Client: The target is a cupin type-2 domain-containing protein: MKVWKNGDTAGITPPNHFGGLTVLDVVPFSGSNFSVQVSKAPKGGGGELHHHDDWSQVFYMISGEMTFDTGKERFKLSAGQAVLFEPHDPHYTINEADEESTYLVITVKQ

The starting antibody Fv is: VH: QVQLQESGPGLVKPSQTLSLTCSFSGFSLSDSFIHVGWIRQPSGKGLEWLAYINSVDAAKYNPSLKSRLTISKDTSKNQVSLKITSVTAADTAVYFCARMESFTFDYWGQGTLVTVSS VL: DIQMTQSTSSLSASVGDRVTITCRASQRIDGYLAWYQQKPGKAVKLLIYYADNLQSGVPSRFSGSGSGTDYTLTISSLQQEDFATYFCQQLLDNPKTFGQGTKLEIK

Co-folded model of the target and the binder:
Amino acid sequence: MKVWKNGDTAGITPPNHFGGLTVLDVVPFSGSNFSVQVSKAPKGGGGELHHHDDWSQVFYMISGEMTFDTGKERFKLSAGQAVLFEPHDPHYTINEADEESTYLVITVKQ
Amino acid sequence: QVQLQESGPGLVKPSQTLSLTCSFSGFSLSDSFIHVGWIRQPSGKGLEWLAYINSVDAAKYNPSLKSRLTISKDTSKNQVSLKITSVTAADTAVYFCARMESFTFDYWGQGTLVTVSS
Amino acid sequence: DIQMTQSTSSLSASVGDRVTITCRASQRIDGYLAWYQQKPGKAVKLLIYYADNLQSGVPSRFSGSGSGTDYTLTISSLQQEDFATYFCQQLLDNPKTFGQGTKLEIK
């Protein structure tokens, strides 16, 4: 059993993210096959187009909204809503709204 | 009517910086899901993507050249510019700008030839 | 990086022929593929997006098909204006990568 308490830990802006988006590692990959991150995106903050070969990702909205573009679809999610990206599901994300968004990103290695 | 037009120097000497401008009309970079990008084609060869940028300065570069590339925009002029530093003969190509929407380059300019020669 | 391979660099055909051009991805791209037409001195033209969707203004003799790693562009009855070079592109990820091109020539 491992416990993470991230009360005073500030997020960082990772590579391939823009517009002031920050990511806090809540449950890091530490010899396990999953991670949990909290992302905060101000207006114009987002993540560059990417996909994963062997990873699945869930985006779960805590507050605010995010717009997702998969190429084939573009849609918005708000609090309590989620999307699963399976391997080879490309996505580009941005917060188009004025209010900062907060969401979880859960990544599962295969 | 969506149109893009490239302009460039035609001839550049080795080791100099190549500067290109894409002027476009029929759309603006007001939607963050629309990008303008650069693609090049050496004579008799395939297409090579270089970079793209959107309305919020989210820029992406081909990693094989990223240390030499800078893409920028001037929203008031409907222009996107590309600079390539330290050019060599390998940078001789036709340079295209294109609009990207939904990951696809749906409208292209006619291209401009840049020759790198002494 | 996802590499795109067009195994045929040149094809000869006559007006009225049915022509098939193939493209293979180095990994599964699951329909995230576009086809482009290039003529010398002209802007490149998008033909097909997401494997099988015809771009507005493109003649219906053009169609796309395929899944996974293997994709085809078909011209059902070749016209004089269709002699050009055709490129595929994967839409799944960056860097944006294109096939080497297939030049379609008059017999």

Where do they meet?

Consultant: On a patch of strands and loops. VH covers the target's F18, E48, R74 and Y92, while VL reaches H51, K72 and P90. Antibody residues carry a VH or VL prefix, target residues have none, and numbering is sequential along each chain. All structures and binding effects are computed, not measured, and may be mistaken.

Client: What does VH H35->Q + VH N54->L do to target engagement?

Consultant: Much weaker engagement is predicted. Both original residues meet Y92, VH H35 by packing and VH N54 through a hydrogen bond that leucine's side chain cannot make. Disturbing these contacts may be the cause, but the candidate cannot be placed reliably.

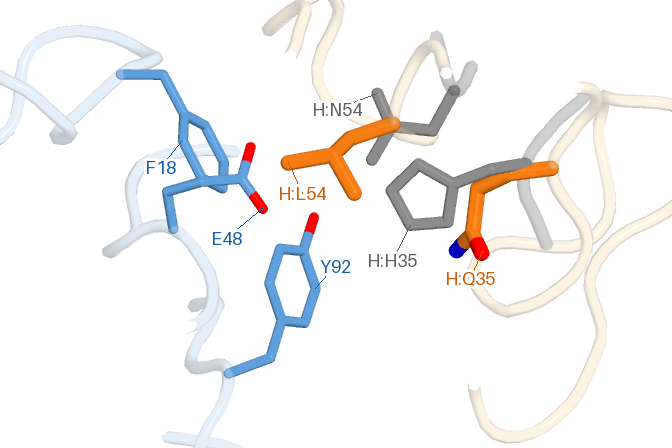
VH H35->Q + VH N54->L overlaid on the earlier pose, with old side chains gray, new ones orange, and target F18, E48 and Y92 blue. Each close-up shows one of several predicted models, with close polar atoms joined by dashes; the description keeps to bonds found in a majority of the models.

Client: Is VH D31->S + VH S102->Y tighter or looser than the starting design?

Consultant: Looser, by prediction. Serine gives up the salt bridge from VH D31 to R74, and tyrosine may crowd G71, where the small VH S102 rests. The new binding geometry is uncertain, so both explanations are tentative.

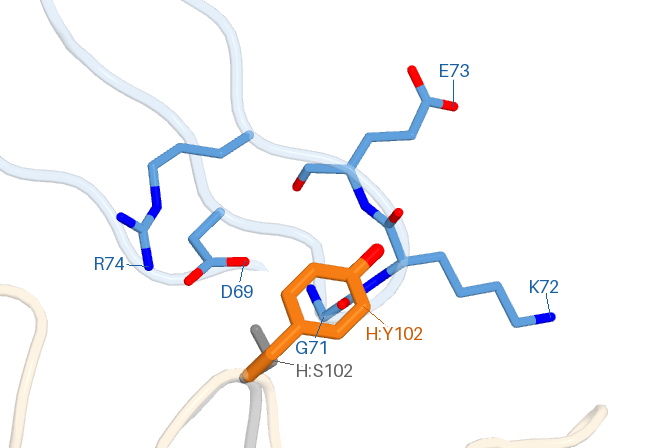
VH S102->Y overlaid on the earlier pose near target D69, G71 and R74.

Client: Weaker or stronger with VH H35->R?

Consultant: Predicted stronger, making it the best design so far. In CDR-H1, histidine packs against Y92, whereas arginine only grazes Y92 and E48. VH S32 gains a hydrogen bond to Y92, while VH D31 loses both its R74 salt bridge and its proximity to the like-charged E96. A positive charge near E48 plausibly helps, though the contacts do not settle it.

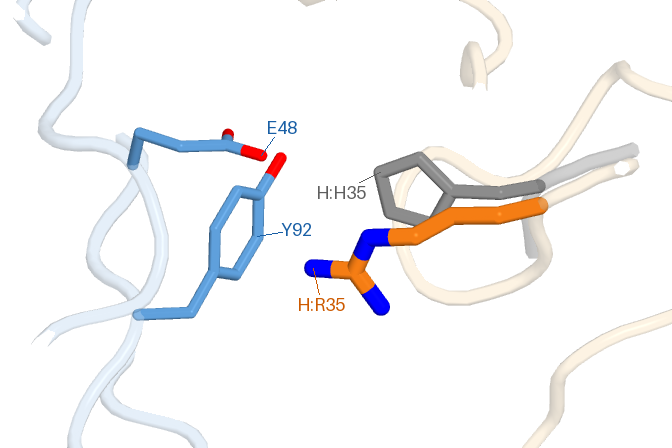
VH H35->R beside target E48 and Y92.

Client: Should VH S55->F + VH A58->V be avoided?

Consultant: No, it boosts predicted binding and carries forward. In CDR-H2, phenylalanine reaches F18 and I94, where serine has no lasting contact. Valine keeps alanine's F18 contact and adds E48. VH N54 also switches its hydrogen bond from Y92 to E48, and VH E101 gains a salt bridge to R74. Covering hydrophobic surface probably contributes, but neither mutation can take sole credit.

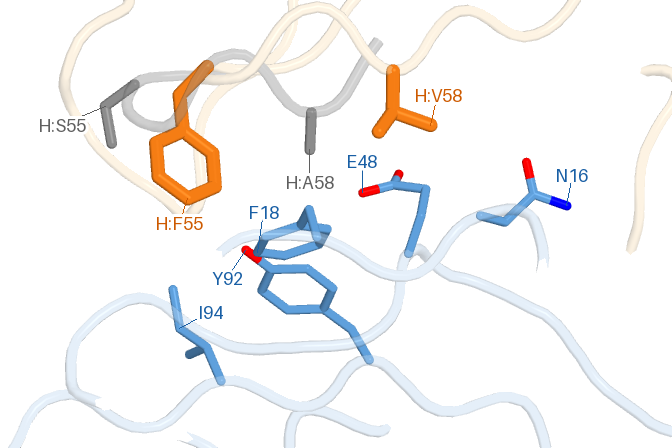
VH S55->F + VH A58->V among target F18, E48 and I94.

Client: What do you predict for VL L92->I?

Consultant: Probably no change in engagement, so leucine stays. Both side chains lie against H88 and P90 from CDR-L3, as seems reasonable for residues so alike in size and hydrophobicity.

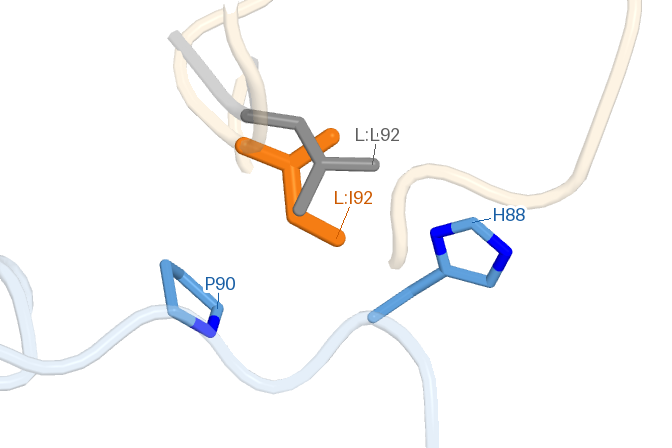
VL L92->I next to target H88 and P90.

Client: Against the best design so far, is VH E101->W + VL L92->K tighter or looser?

Consultant: It is modelled as looser. In CDR-H3, tryptophan trades the R74 salt bridge for a glancing contact, and neighbouring VH S102 loses its hydrogen bond to D69. Lysine retains the packing against H88 and P90 and adds a hydrogen bond to the H88 backbone. The VH losses may outweigh that gain.

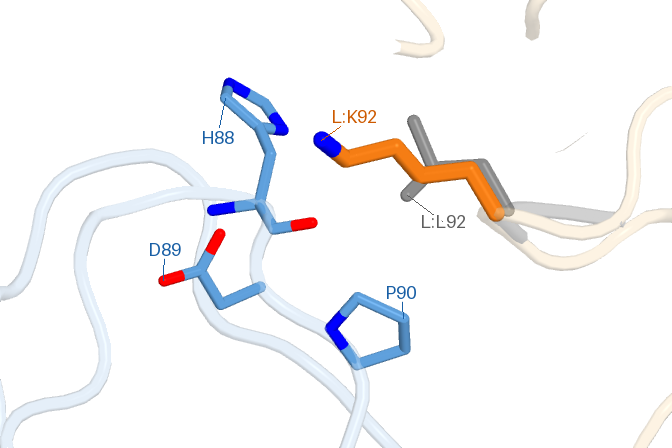
VL L92->K near target H88, D89 and P90.

Client: Weaker or stronger with VH Y52->H + VH F55->I?

Consultant: Far weaker in the prediction, with no dependable bound structure. VH Y52 hydrogen-bonds to E48, and VH F55 covers F18 and I94. The smaller replacements may fall short of those partners, though their effects cannot be separated.

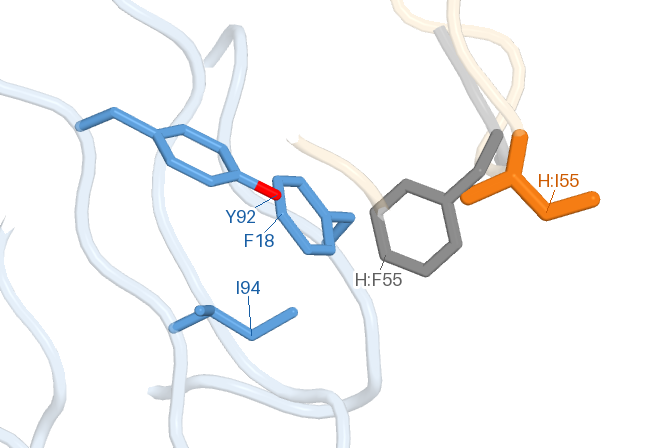
VH F55->I overlaid on the earlier pose near target F18, Y92 and I94.

Client: Should I avoid VL Y32->E?

Consultant: Yes, predicted binding drops. This CDR-L1 tyrosine hydrogen-bonds to the T70 backbone and rests against K72 and P90. Glutamate holds no persistent contact, and VL Y50 loses its bond to the G71 backbone too. An acid might look suited to K72, but the ring apparently matters more.

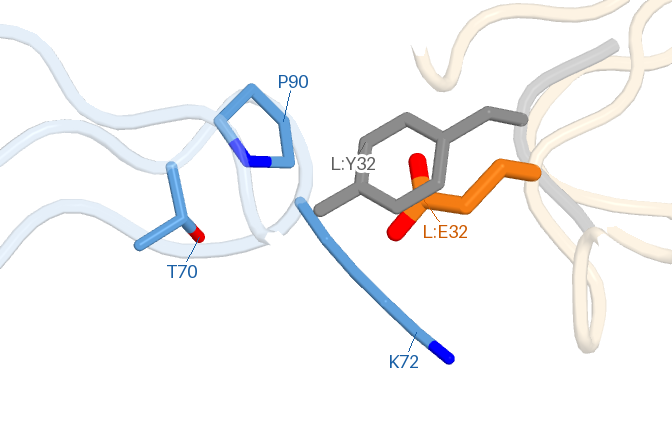
VL Y32->E beside target T70, K72 and P90.

Client: How does the reversion VH R35->H affect engagement?

Consultant: Engagement is expected to be much weaker. In the best design so far, arginine now forms a salt bridge with E48. Histidine hydrogen-bonds to E48 and contacts Y92, but is mostly uncharged. Both directions of this swap favor arginine, suggesting that its charge is what counts.

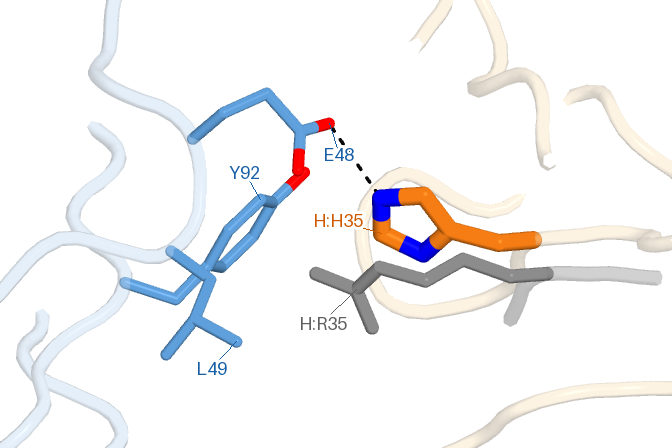
VH R35->H among target E48, L49 and Y92.

Client: Tighter or looser with VH F33->E?

Consultant: Much looser, as computed. This CDR-H1 ring lies across T67, R74, Y92, I94 and E96. Glutamate removes that broad surface and may repel E96, although there is no trustworthy pose to confirm this.

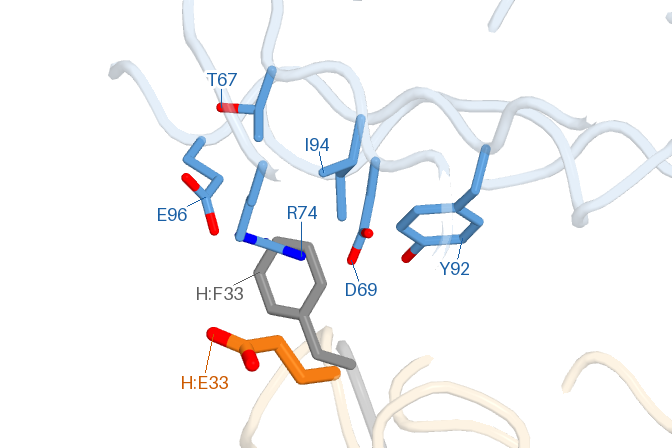
VH F33->E overlaid on the earlier pose near target R74, Y92, I94 and E96.

Client: Is VH S32->T + VH K60->V weaker or stronger?

Consultant: Neither, by prediction, so it is not kept. Threonine preserves the hydrogen bond from VH S32 to Y92, a backbone interaction. Valine gives up lysine's hydrogen bond to N16 and merely brushes E48, which suggests that the N16 bond is dispensable.

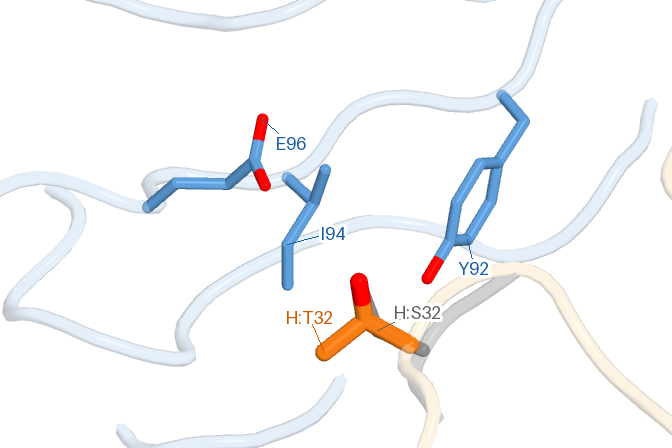
VH S32->T near target Y92, I94 and E96.

Client: Should VH V56->A + VH K60->L be avoided?

Consultant: No, modelled binding improves, and this becomes the best design so far. Alanine keeps valine's F18 contact. Leucine drops the N16 bond and only skims E48, while VH V58 gains packing against N16. CDR-H2 may settle more comfortably, but these small shifts do not clearly explain the gain or assign it to either mutation.

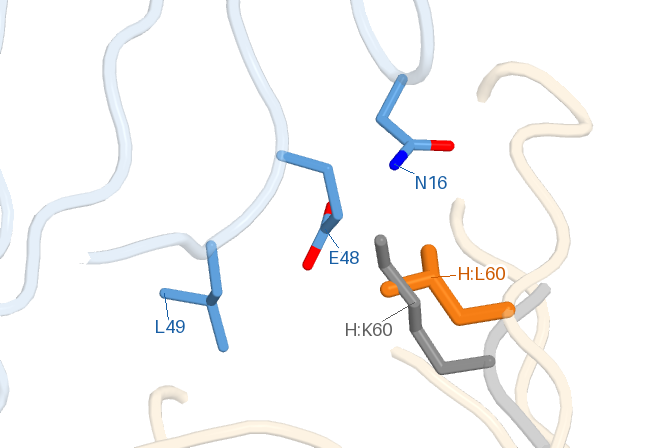
VH K60->L beside target N16, E48 and L49.

Client: What is the consequence of VH F33->L + VL Y50->P?

Consultant: Weaker engagement is expected. Leucine keeps R74 and Y92 but no longer reaches T67, I94 or E96. In CDR-L2, proline keeps K72 but loses tyrosine's packing and hydrogen bond at G71. VL Y49 picks up a bond to that backbone, apparently too little to offset losing both rings.

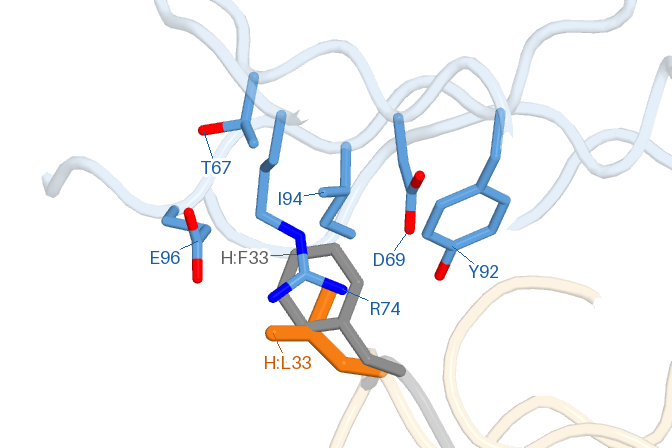
VH F33->L among target T67, R74, Y92 and I94.

Client: Is VL N94->Q tighter or looser than the best design so far?

Consultant: Neither; predicted affinity is about the same, and asparagine stays. It makes only marginal contact with L49 from CDR-L3, and the longer glutamine finds no stable partner, so little seems to be at stake.

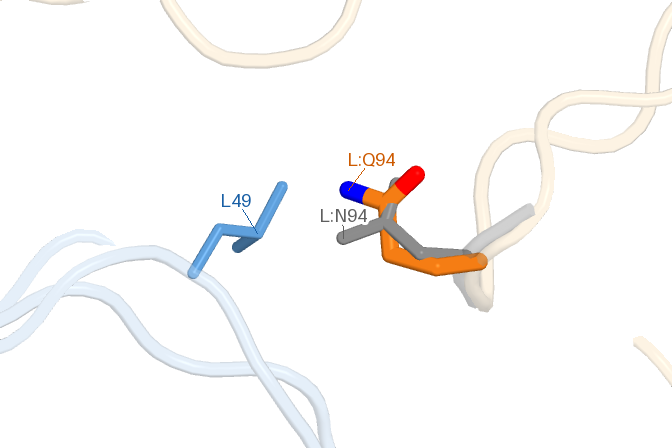
VL N94->Q near target L49.

Client: Weaker or stronger with VH Y52->A + VH F103->P?

Consultant: Predicted far weaker, and its placement is unresolved. Alanine cannot supply tyrosine's hydrogen bond to E48. Proline removes a ring that spans L49, T70, G71 and P90, and may distort CDR-H3. Either or both could be responsible.

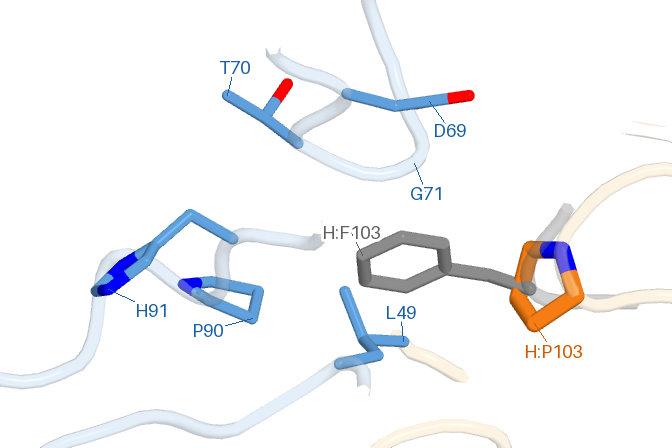
VH F103->P overlaid on the earlier pose near target L49, T70, G71 and P90.

Client: Which design is best overall?

Consultant: The one carrying VH H35->R + VH S55->F + VH V56->A + VH A58->V + VH K60->L. It is predicted to bind far better than the start, with a confidently modelled interface. Its sequence is: VH: QVQLQESGPGLVKPSQTLSLTCSFSGFSLSDSFIRVGWIRQPSGKGLEWLAYINFADVALYNPSLKSRLTISKDTSKNQVSLKITSVTAADTAVYFCARMESFTFDYWGQGTLVTVSS VL: DIQMTQSTSSLSASVGDRVTITCRASQRIDGYLAWYQQKPGKAVKLLIYYADNLQSGVPSRFSGSGSGTDYTLTISSLQQEDFATYFCQQLLDNPKTFGQGTKLEIK

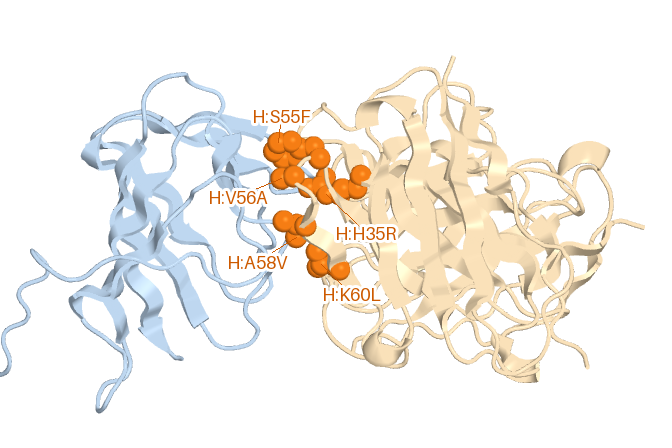
The final complex, with the target pale blue, the antibody pale orange, and side chains that differ from the start as orange spheres.

Client: What does this target want from a binder?

Consultant: The predictions favor surrounding E48 with a positive charge at VH R35 and hydrogen-bond donors at VH Y52 and VH N54. Beside these, they favor hydrophobic cover: VH F33 across Y92 and I94, and VH F55 and VH V58 against F18, with the small VH A56 alongside.

Around T70, G71, K72 and P90, the preferred design uses the aromatic rings of VH F103, VL Y32 and VL Y50, with the tyrosines also bonding to the target backbone. An acid at VH E101 pairs with R74, and the small, polar VH S102 bonds to D69. Several of these preferences rest on paired mutations; the cleanest evidence is for VH R35, VH F33 and VL Y32.

Conservative swaps appear tolerated at VH S32, VL L92 and VL N94, and VH position 60 does not seem to need a charge. The predictions argue against removing the partners of E48, shrinking the interface aromatics, or replacing them with acids, even beside a basic target residue.